The target is a 2'-5' RNA ligase family protein from Chryseobacterium, possibly a single domain of it: MNHVNHYSIVILPPDEVNEKVDELKRKLFTESGKEYSSRKSIAHITVQEFWATENKLNKIILKLIKVAREQKCFPAEFDKVICSEQTAFFSPNANSKNDLEKFIKRLRSEVKGHITSNAHISIGRKLSPQQIEISRNIFSNETLNFECNRIALRKLNDTIKQFEVVQIFPFLGKELAEKQLTLW

The starting design is a 71-residue helical minibinder: HLTEEEKEDRFLDSYHDIMNAYYKFKGEMKGSGLSEKEILEKFIKIQAKEVEKAGDEQLSKAFDFFKRVKQ

Backbone model:
Amino acid sequence: MNHVNHYSIVILPPDEVNEKVDELKRKLFTESGKEYSSRKSIAHITVQEFWATENKLNKIILKLIKVAREQKCFPAEFDKVICSEQTAFFSPNANSKNDLEKFIKRLRSEVKGHITSNAHISIGRKLSPQQIEISRNIFSNETLNFECNRIALRKLNDTIKQFEVVQIFPFLGKELAEKQLTLW
Amino acid sequence: HLTEEEKEDRFLDSYHDIMNAYYKFKGEMKGSGLSEKEILEKFIKIQAKEVEKAGDEQLSKAFDFFKRVKQ
């Protein structure tokens, strides 16, 4: 009987976006003087979480290859940081929210999984009240603007309780073209 | 007369259903003042009634797995 593992599918921003988010994480740590373990987490937009056996995962990977191959790259603008009771995260503007939701719906039609919250890029979770107050002050004018051009499959490492990237799937914008349909 | 593959599929479908119900319940408990452990314990009590009512073997196994992973 195959073991069940916990996976996530994310949009991975370009490396320079992760570098910017990492700088913001370090700034929050420096300003608060309090340890902040999420610094090891790469910036991402969660699309879906799911659980699968190894056999089912291989079938899901084939579906992810197809979804990503057919997906055109698209712009995303995150125009503000929202600070809730214990979290700080980038929120997309209305246009980018719609584009992200369109892609998320398309992927979810191929892969059954857990329905997650609206698209966002986390800066910190389980933050103290002091860290939240600092976040409201230091992130008030922060924005992100980048091209969504890839997804990643991640597997939860239960020992360290972190998702690790298993495979990256670039968006290629290759529809099932009429040229492919004319192949014998 | 379920094949092993059919049992596995039903188990995974049941597990997804339990996880979706749990995350919905956590969202409903936002701002309640309850700790994550307290929220989990409440969910387990509620969900156990639904699992027993259904009498489905794969749902029962999925719920047992959920408890083992979350506790």

The site on the target includes the strand residues Phe50, Trp51 and Ala52, the helix residues Lys56 and Arg108, and the loop residues Met1, Val4, Thr53 and Lys112 through Thr116. The starting design cannot be placed reliably on the target. All structures and changes in binding described here are predictions, not measurements.

## Variant 1: H16Q+E36R

His16 sits in binder helix 1 and Glu36 in helix 2, neither with assignable contacts. Predicted binding goes down. This variant cannot be placed either, so contacts offer no explanation, and the start remains the running best.

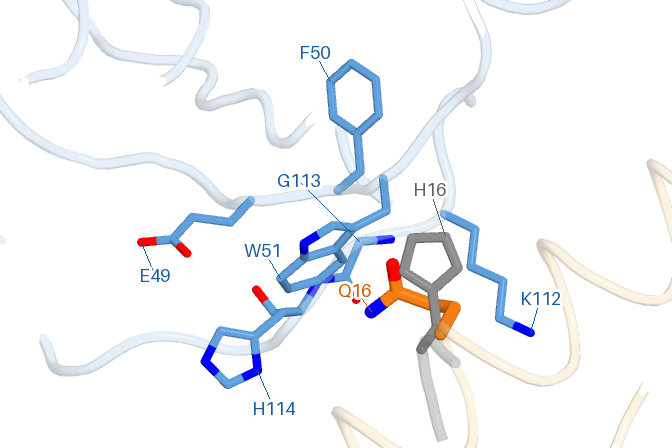
H16Q, with the old side chain gray, the new one orange, and target residues including Trp51 and His114 blue. Only one of the repeated predictions is pictured each time, with dashes for its possible hydrogen bonds; a bond that most other predictions lack is treated as absent in the text.

## Variant 2: E8M+E36F

Two binder glutamates, in helices 1 and 2 and without known partners, become hydrophobic. The binder is predicted to bind about as before. It still has no dependable pose, and neither change is kept.

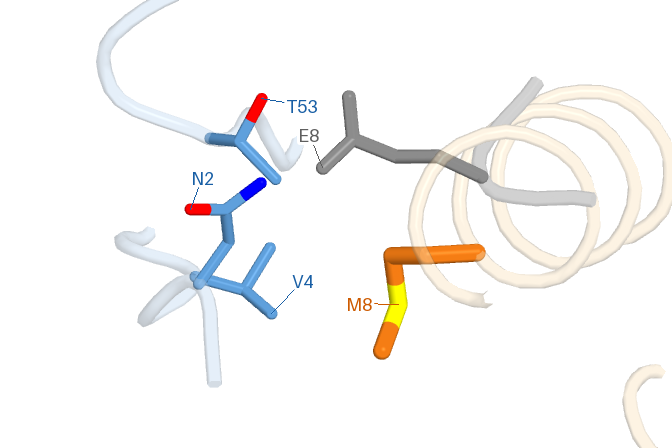
E8M near target Asn2, Val4 and Thr53.

## Variant 3: H16V

Binder His16 alone changes, to valine. Next to the running best, this variant is predicted to bind worse and is dropped. There is no pose to interpret, but histidine seems to supply something valine cannot.

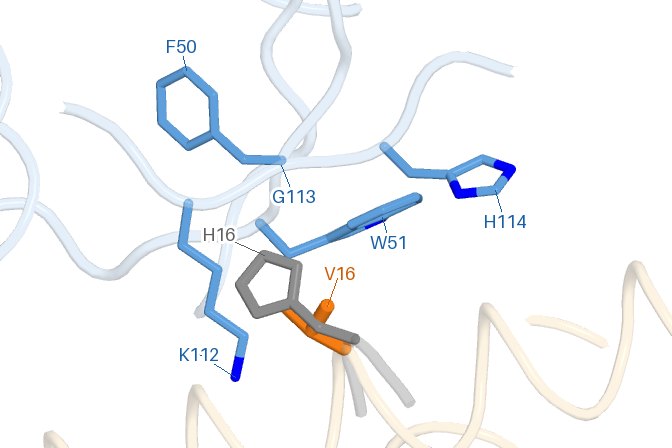
H16V near target Phe50, Trp51 and Gly113.

## Variant 4: Y15Q+Y23D

Two tyrosines on binder helix 1, with no established contacts, become smaller polar residues. The prediction is a probable improvement, and this becomes the running best.

A defined pose appears, with binder Gln15 against target Trp51 and binder Asp23 touching and hydrogen bonding to target His114. Losing a bulky ring may let the helix settle, though this pair cannot show which change matters.

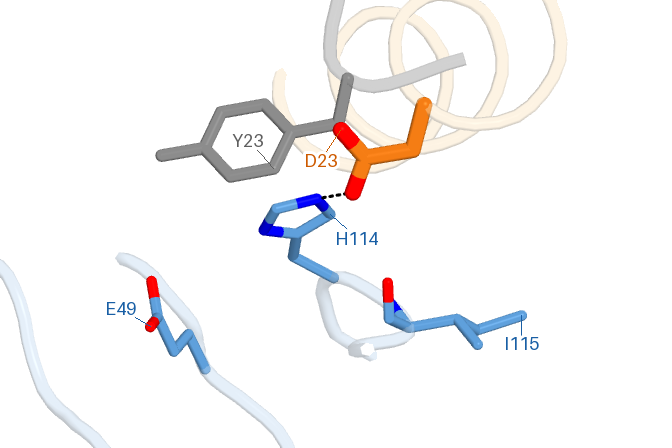
Y23D near target Glu49, His114 and Ile115.

## Variant 5: E5D+D9E

On binder helix 1, Glu5 forms a salt bridge with target Lys59, and Asp9 with target Lys56. The variant is expected to bind far more weakly than the running best. It loses its pose although both charges are preserved, which suggests that carboxylate reach matters at one or both positions.

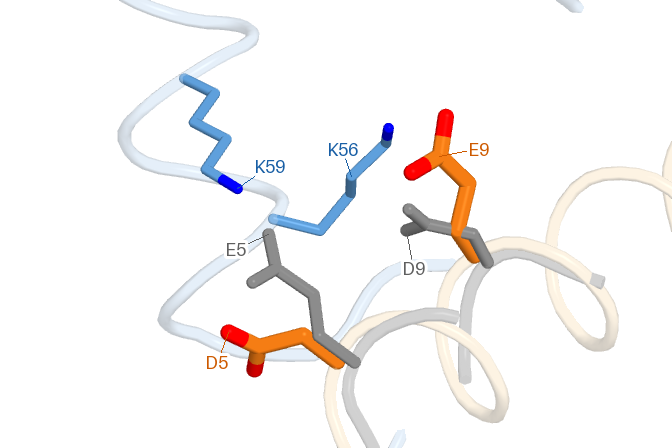
E5D+D9E near target Lys56 and Lys59.

## Variant 6: L12S+M19F

Further along helix 1, binder Leu12 rests against target Val4, Trp51, Ala52 and Lys56, while binder Met19 spans target Trp51 and His114. Predicted binding falls sharply, and no reliable pose remains. Serine probably gives up nonpolar packing, and phenylalanine may be too rigid to replace methionine.

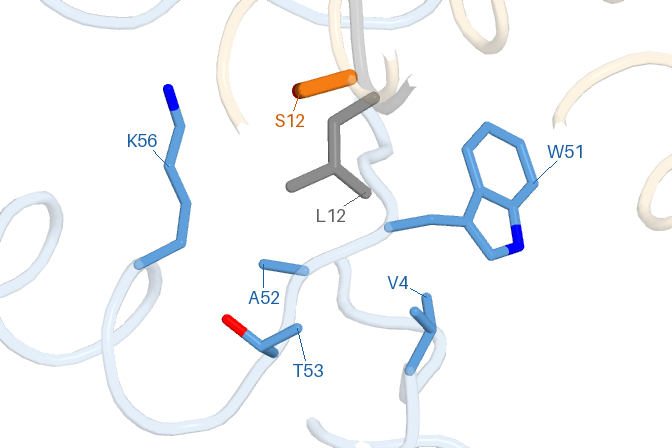
L12S near target Val4, Trp51 and Ala52.

## Variant 7: D9Q

This change neutralizes binder Asp9, the partner of target Lys56. The binder is now predicted to bind far less readily, with no settled position. Together with the earlier glutamate variant, this suggests that position 9 needs both a negative charge and a short side chain.

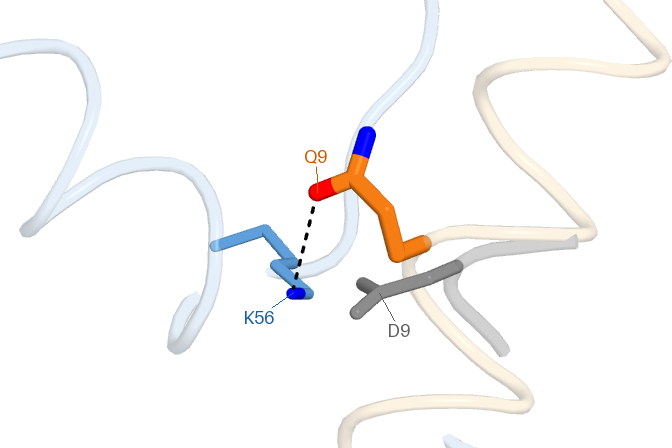
D9Q near target Lys56.

## Variant 8: L12E+F65M

Binder Leu12 covers the patch around target Val4 and Trp51, and Phe65 reaches that tryptophan from binder helix 3. Compared with the running best, modelled binding is far worse. The pose is lost, plausibly because burying a carboxylate is costly, though removing the aromatic ring may contribute.

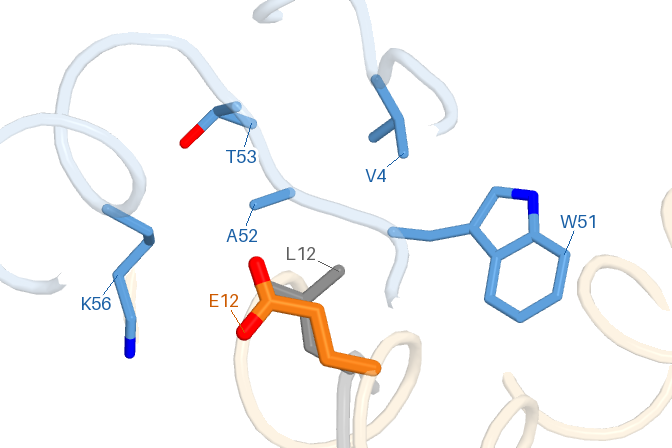
L12E near target Val4, Trp51 and Lys56.

## Variant 9: Q15L+D17E

On helix 1, binder Gln15 touches target Trp51, and binder Asp17 pairs with target Lys112. A large improvement is predicted, and both changes enter the running best.

Leu15 keeps the tryptophan contact, while Glu17 has no steady partner. Leucine probably suits the indole face better than a polar amide does, although its effect is not isolated. The lost salt bridge appears dispensable.

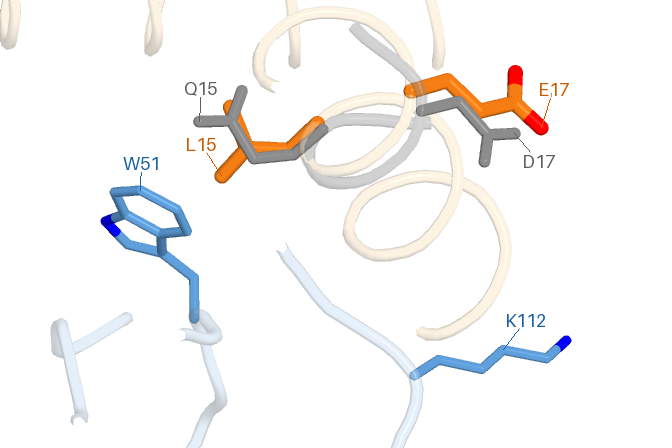
Q15L+D17E near target Trp51 and Lys112.

## Variant 10: L12Y+N20D

Binder Leu12 lies on the target's Trp51 patch. Binder Asn20, also on helix 1, hydrogen bonds to the backbone of target Gly113 and Ile115 and touches His114 and Ile115. Much weaker binding is expected.

The variant cannot be placed reliably. Tyrosine may crowd the patch, and the aspartate side chain cannot donate hydrogen bonds as an amide can.

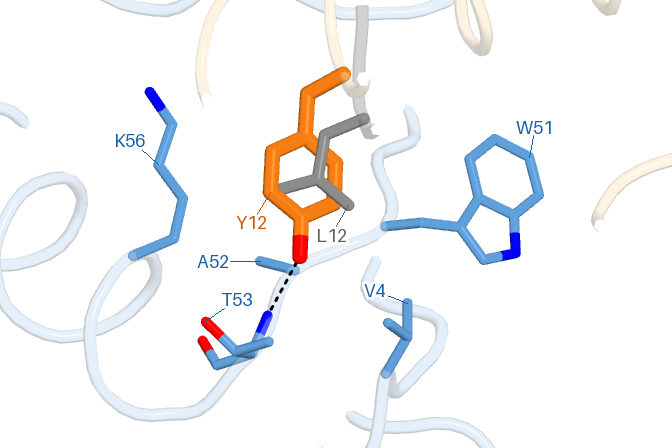
L12Y near target Val4, Trp51 and Ala52.

## Variant 11: E8S+F65V

Binder Glu8 touches target Met1 and hydrogen bonds to Thr53, while binder Phe65 meets target Val4 and Trp51. Computed binding drops steeply, and the pose becomes uncertain. Valine may be too short to reach the target from helix 3, but serine's share cannot be separated.

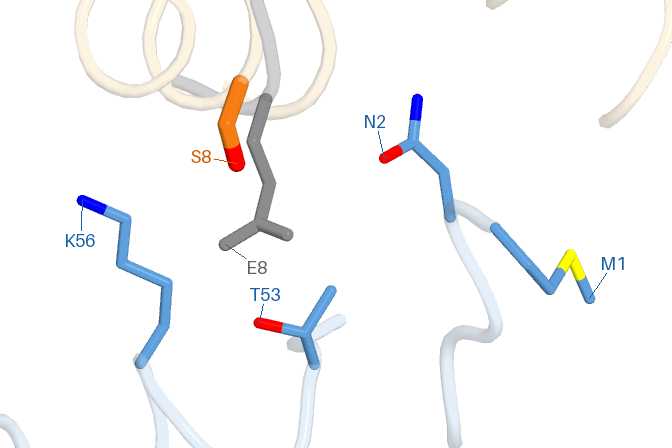
E8S near target Met1, Thr53 and Lys56.

## Variant 12: D23Y

Binder Asp23, hydrogen bonded to target His114, reverts to tyrosine. The binder is now predicted to bind more readily, making this the running best.

Tyr23 lies against target His114 and Thr116, and that broader packing apparently outweighs the hydrogen bond. In hindsight, Y15Q probably drove the gain in variant 4, although the background has since changed.

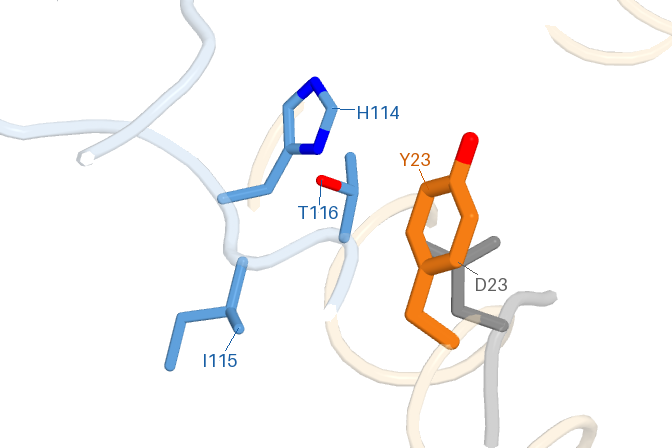
D23Y near target His114, Ile115 and Thr116.

## Variant 13: L12F+M19N

Binder Leu12 contacts target Val4, Trp51 and Ala52, and binder Met19 bridges target Trp51 and His114. Next to the running best, predicted binding is worse.

Phe12 adds target Met1 and Thr53, but Asn19 keeps only His114. Elsewhere, binder His16 gains target Lys112, while binder Glu5 and Glu8 lose target Lys56 and Thr53, respectively. The larger ring may displace its neighbours while asparagine leaves the tryptophan less covered.

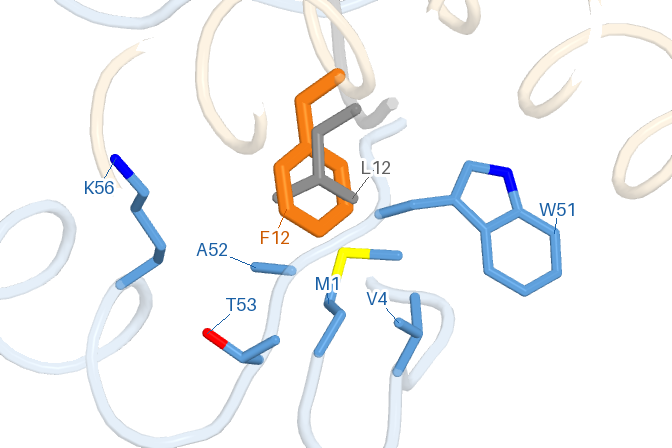
L12F near target Met1, Trp51 and Thr53.

## Variant 14: E8Q+L12K

Binder Glu8 touches target Met1, Thr53 and Lys56, and binder Leu12 occupies the adjacent nonpolar patch. A severe impairment is predicted, with no trustworthy pose. Lysine is the likelier cause, since it brings positive charge onto a hydrophobic surface near target Lys56.

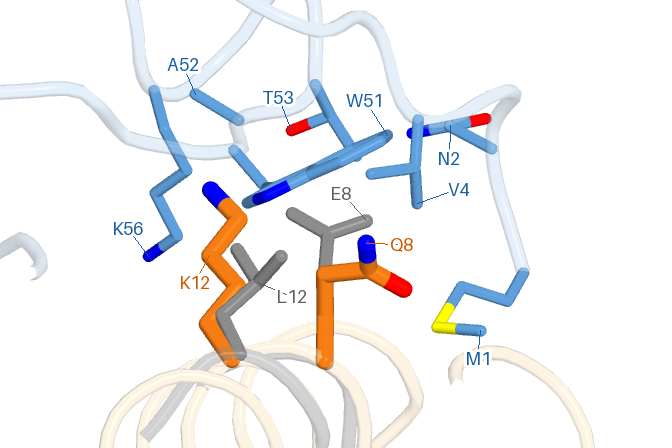
E8Q+L12K laid onto the earlier design's pose, near target Trp51, Thr53 and Lys56.

## Variant 15: E8W+N20R

Binder Glu8 hydrogen bonds to target Thr53, and binder Asn20 to the backbone of target Gly113 and Ile115. The variant is expected to bind much more weakly than the running best, and its placement is unresolved. Arginine probably cannot reproduce asparagine's short-range bonds, and tryptophan may add crowding.

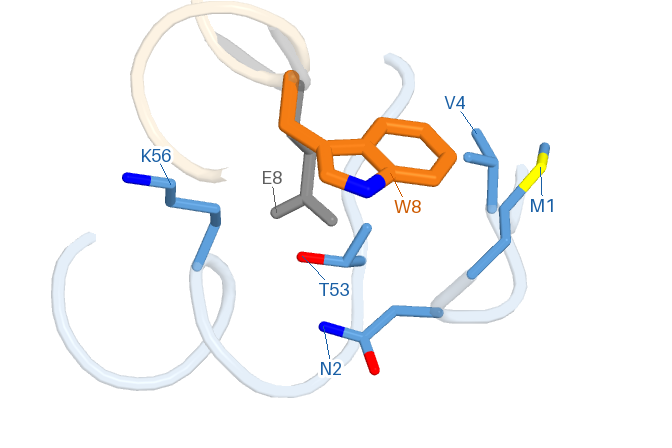
E8W near target Met1, Thr53 and Lys56.

## Variant 16: E5D+E8T

Binder Glu5 now pairs with target Lys56, while binder Glu8 contacts target Met1, Thr53 and Lys56. Predicted binding goes up, and both changes are carried forward.

Asp5 retains the salt bridge, and Thr8 touches Met1 and Lys56 without the Thr53 hydrogen bond. Shorter side chains may cost less to immobilize. This also points to D9E as the likelier problem in variant 5.

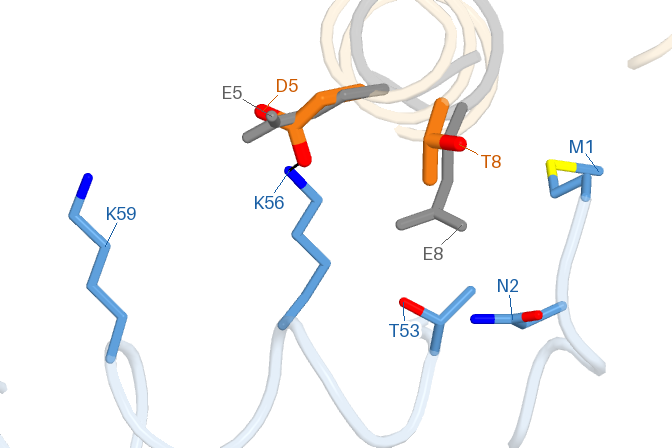
E5D+E8T near target Met1, Thr53, Lys56 and Lys59.

## Variant 17: D5E+M19V

Binder Asp5 pairs with target Lys56, and binder Met19 lies across target Trp51 and His114. The binder is now predicted to bind far less readily.

Glu5 reaches both target Lys56 and Lys59, but Val19 touches only His114. As with asparagine at position 19, the lost tryptophan contact is a plausible cause, and the added salt bridge does not rescue the variant.

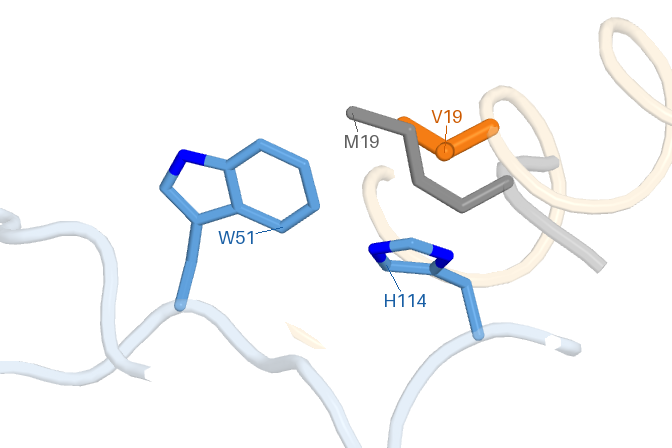
M19V near target Trp51 and His114.

## The resulting design and what the target favors

The overall best is variant 16, which differs from the start by E5D+E8T+Y15L+D17E and is predicted to bind far better, in a well-defined pose: HLTEDEKTDRFLDSLHEIMNAYYKFKGEMKGSGLSEKEILEKFIKIQAKEVEKAGDEQLSKAFDFFKRVKQ

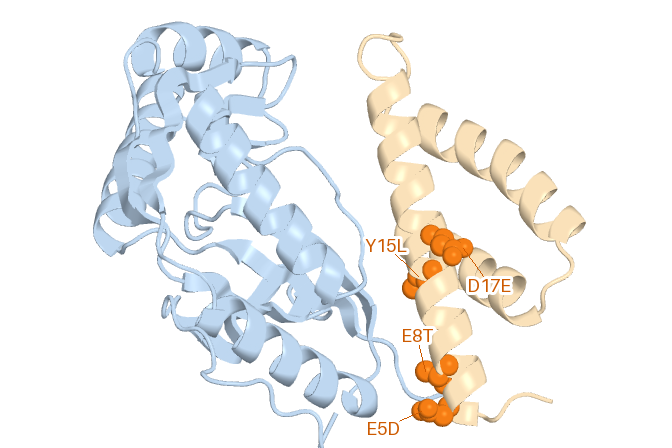
The final complex, with the target pale blue, the binder pale orange, and side chains that differ from the start as orange spheres.

The predictions favor a hydrophobic cluster around target Trp51, built from binder Leu12, Leu15 and Met19 on helix 1 and Phe65 and Val69 on helix 3. Leucine appears to suit positions 12 and 15, a long flexible side chain 19, and an aromatic ring 65. That evidence comes from paired changes, and Val69 is untested. Binder His16 also lies against Trp51 and hydrogen bonds to its backbone.

On one side of this cluster, the predictions favor short acids at binder positions 5 and 9 facing target Lys56, with threonine at 8. On the other, they favor an amide at 20, bonding to target Arg108 and the Gly113 and Ile115 backbone, and tyrosine at 23 against target Thr116. Binder Phe11 touches target Met1 and binder Asp13 pairs with target Lys112, though neither is varied.

The predictions argue against neutralizing or lengthening binder Asp9, putting polar or bulky residues at 12, shortening Met19, and replacing His16, Asn20 or Phe65. Keeping target Trp51 covered appears to matter more than adding contacts at the rim.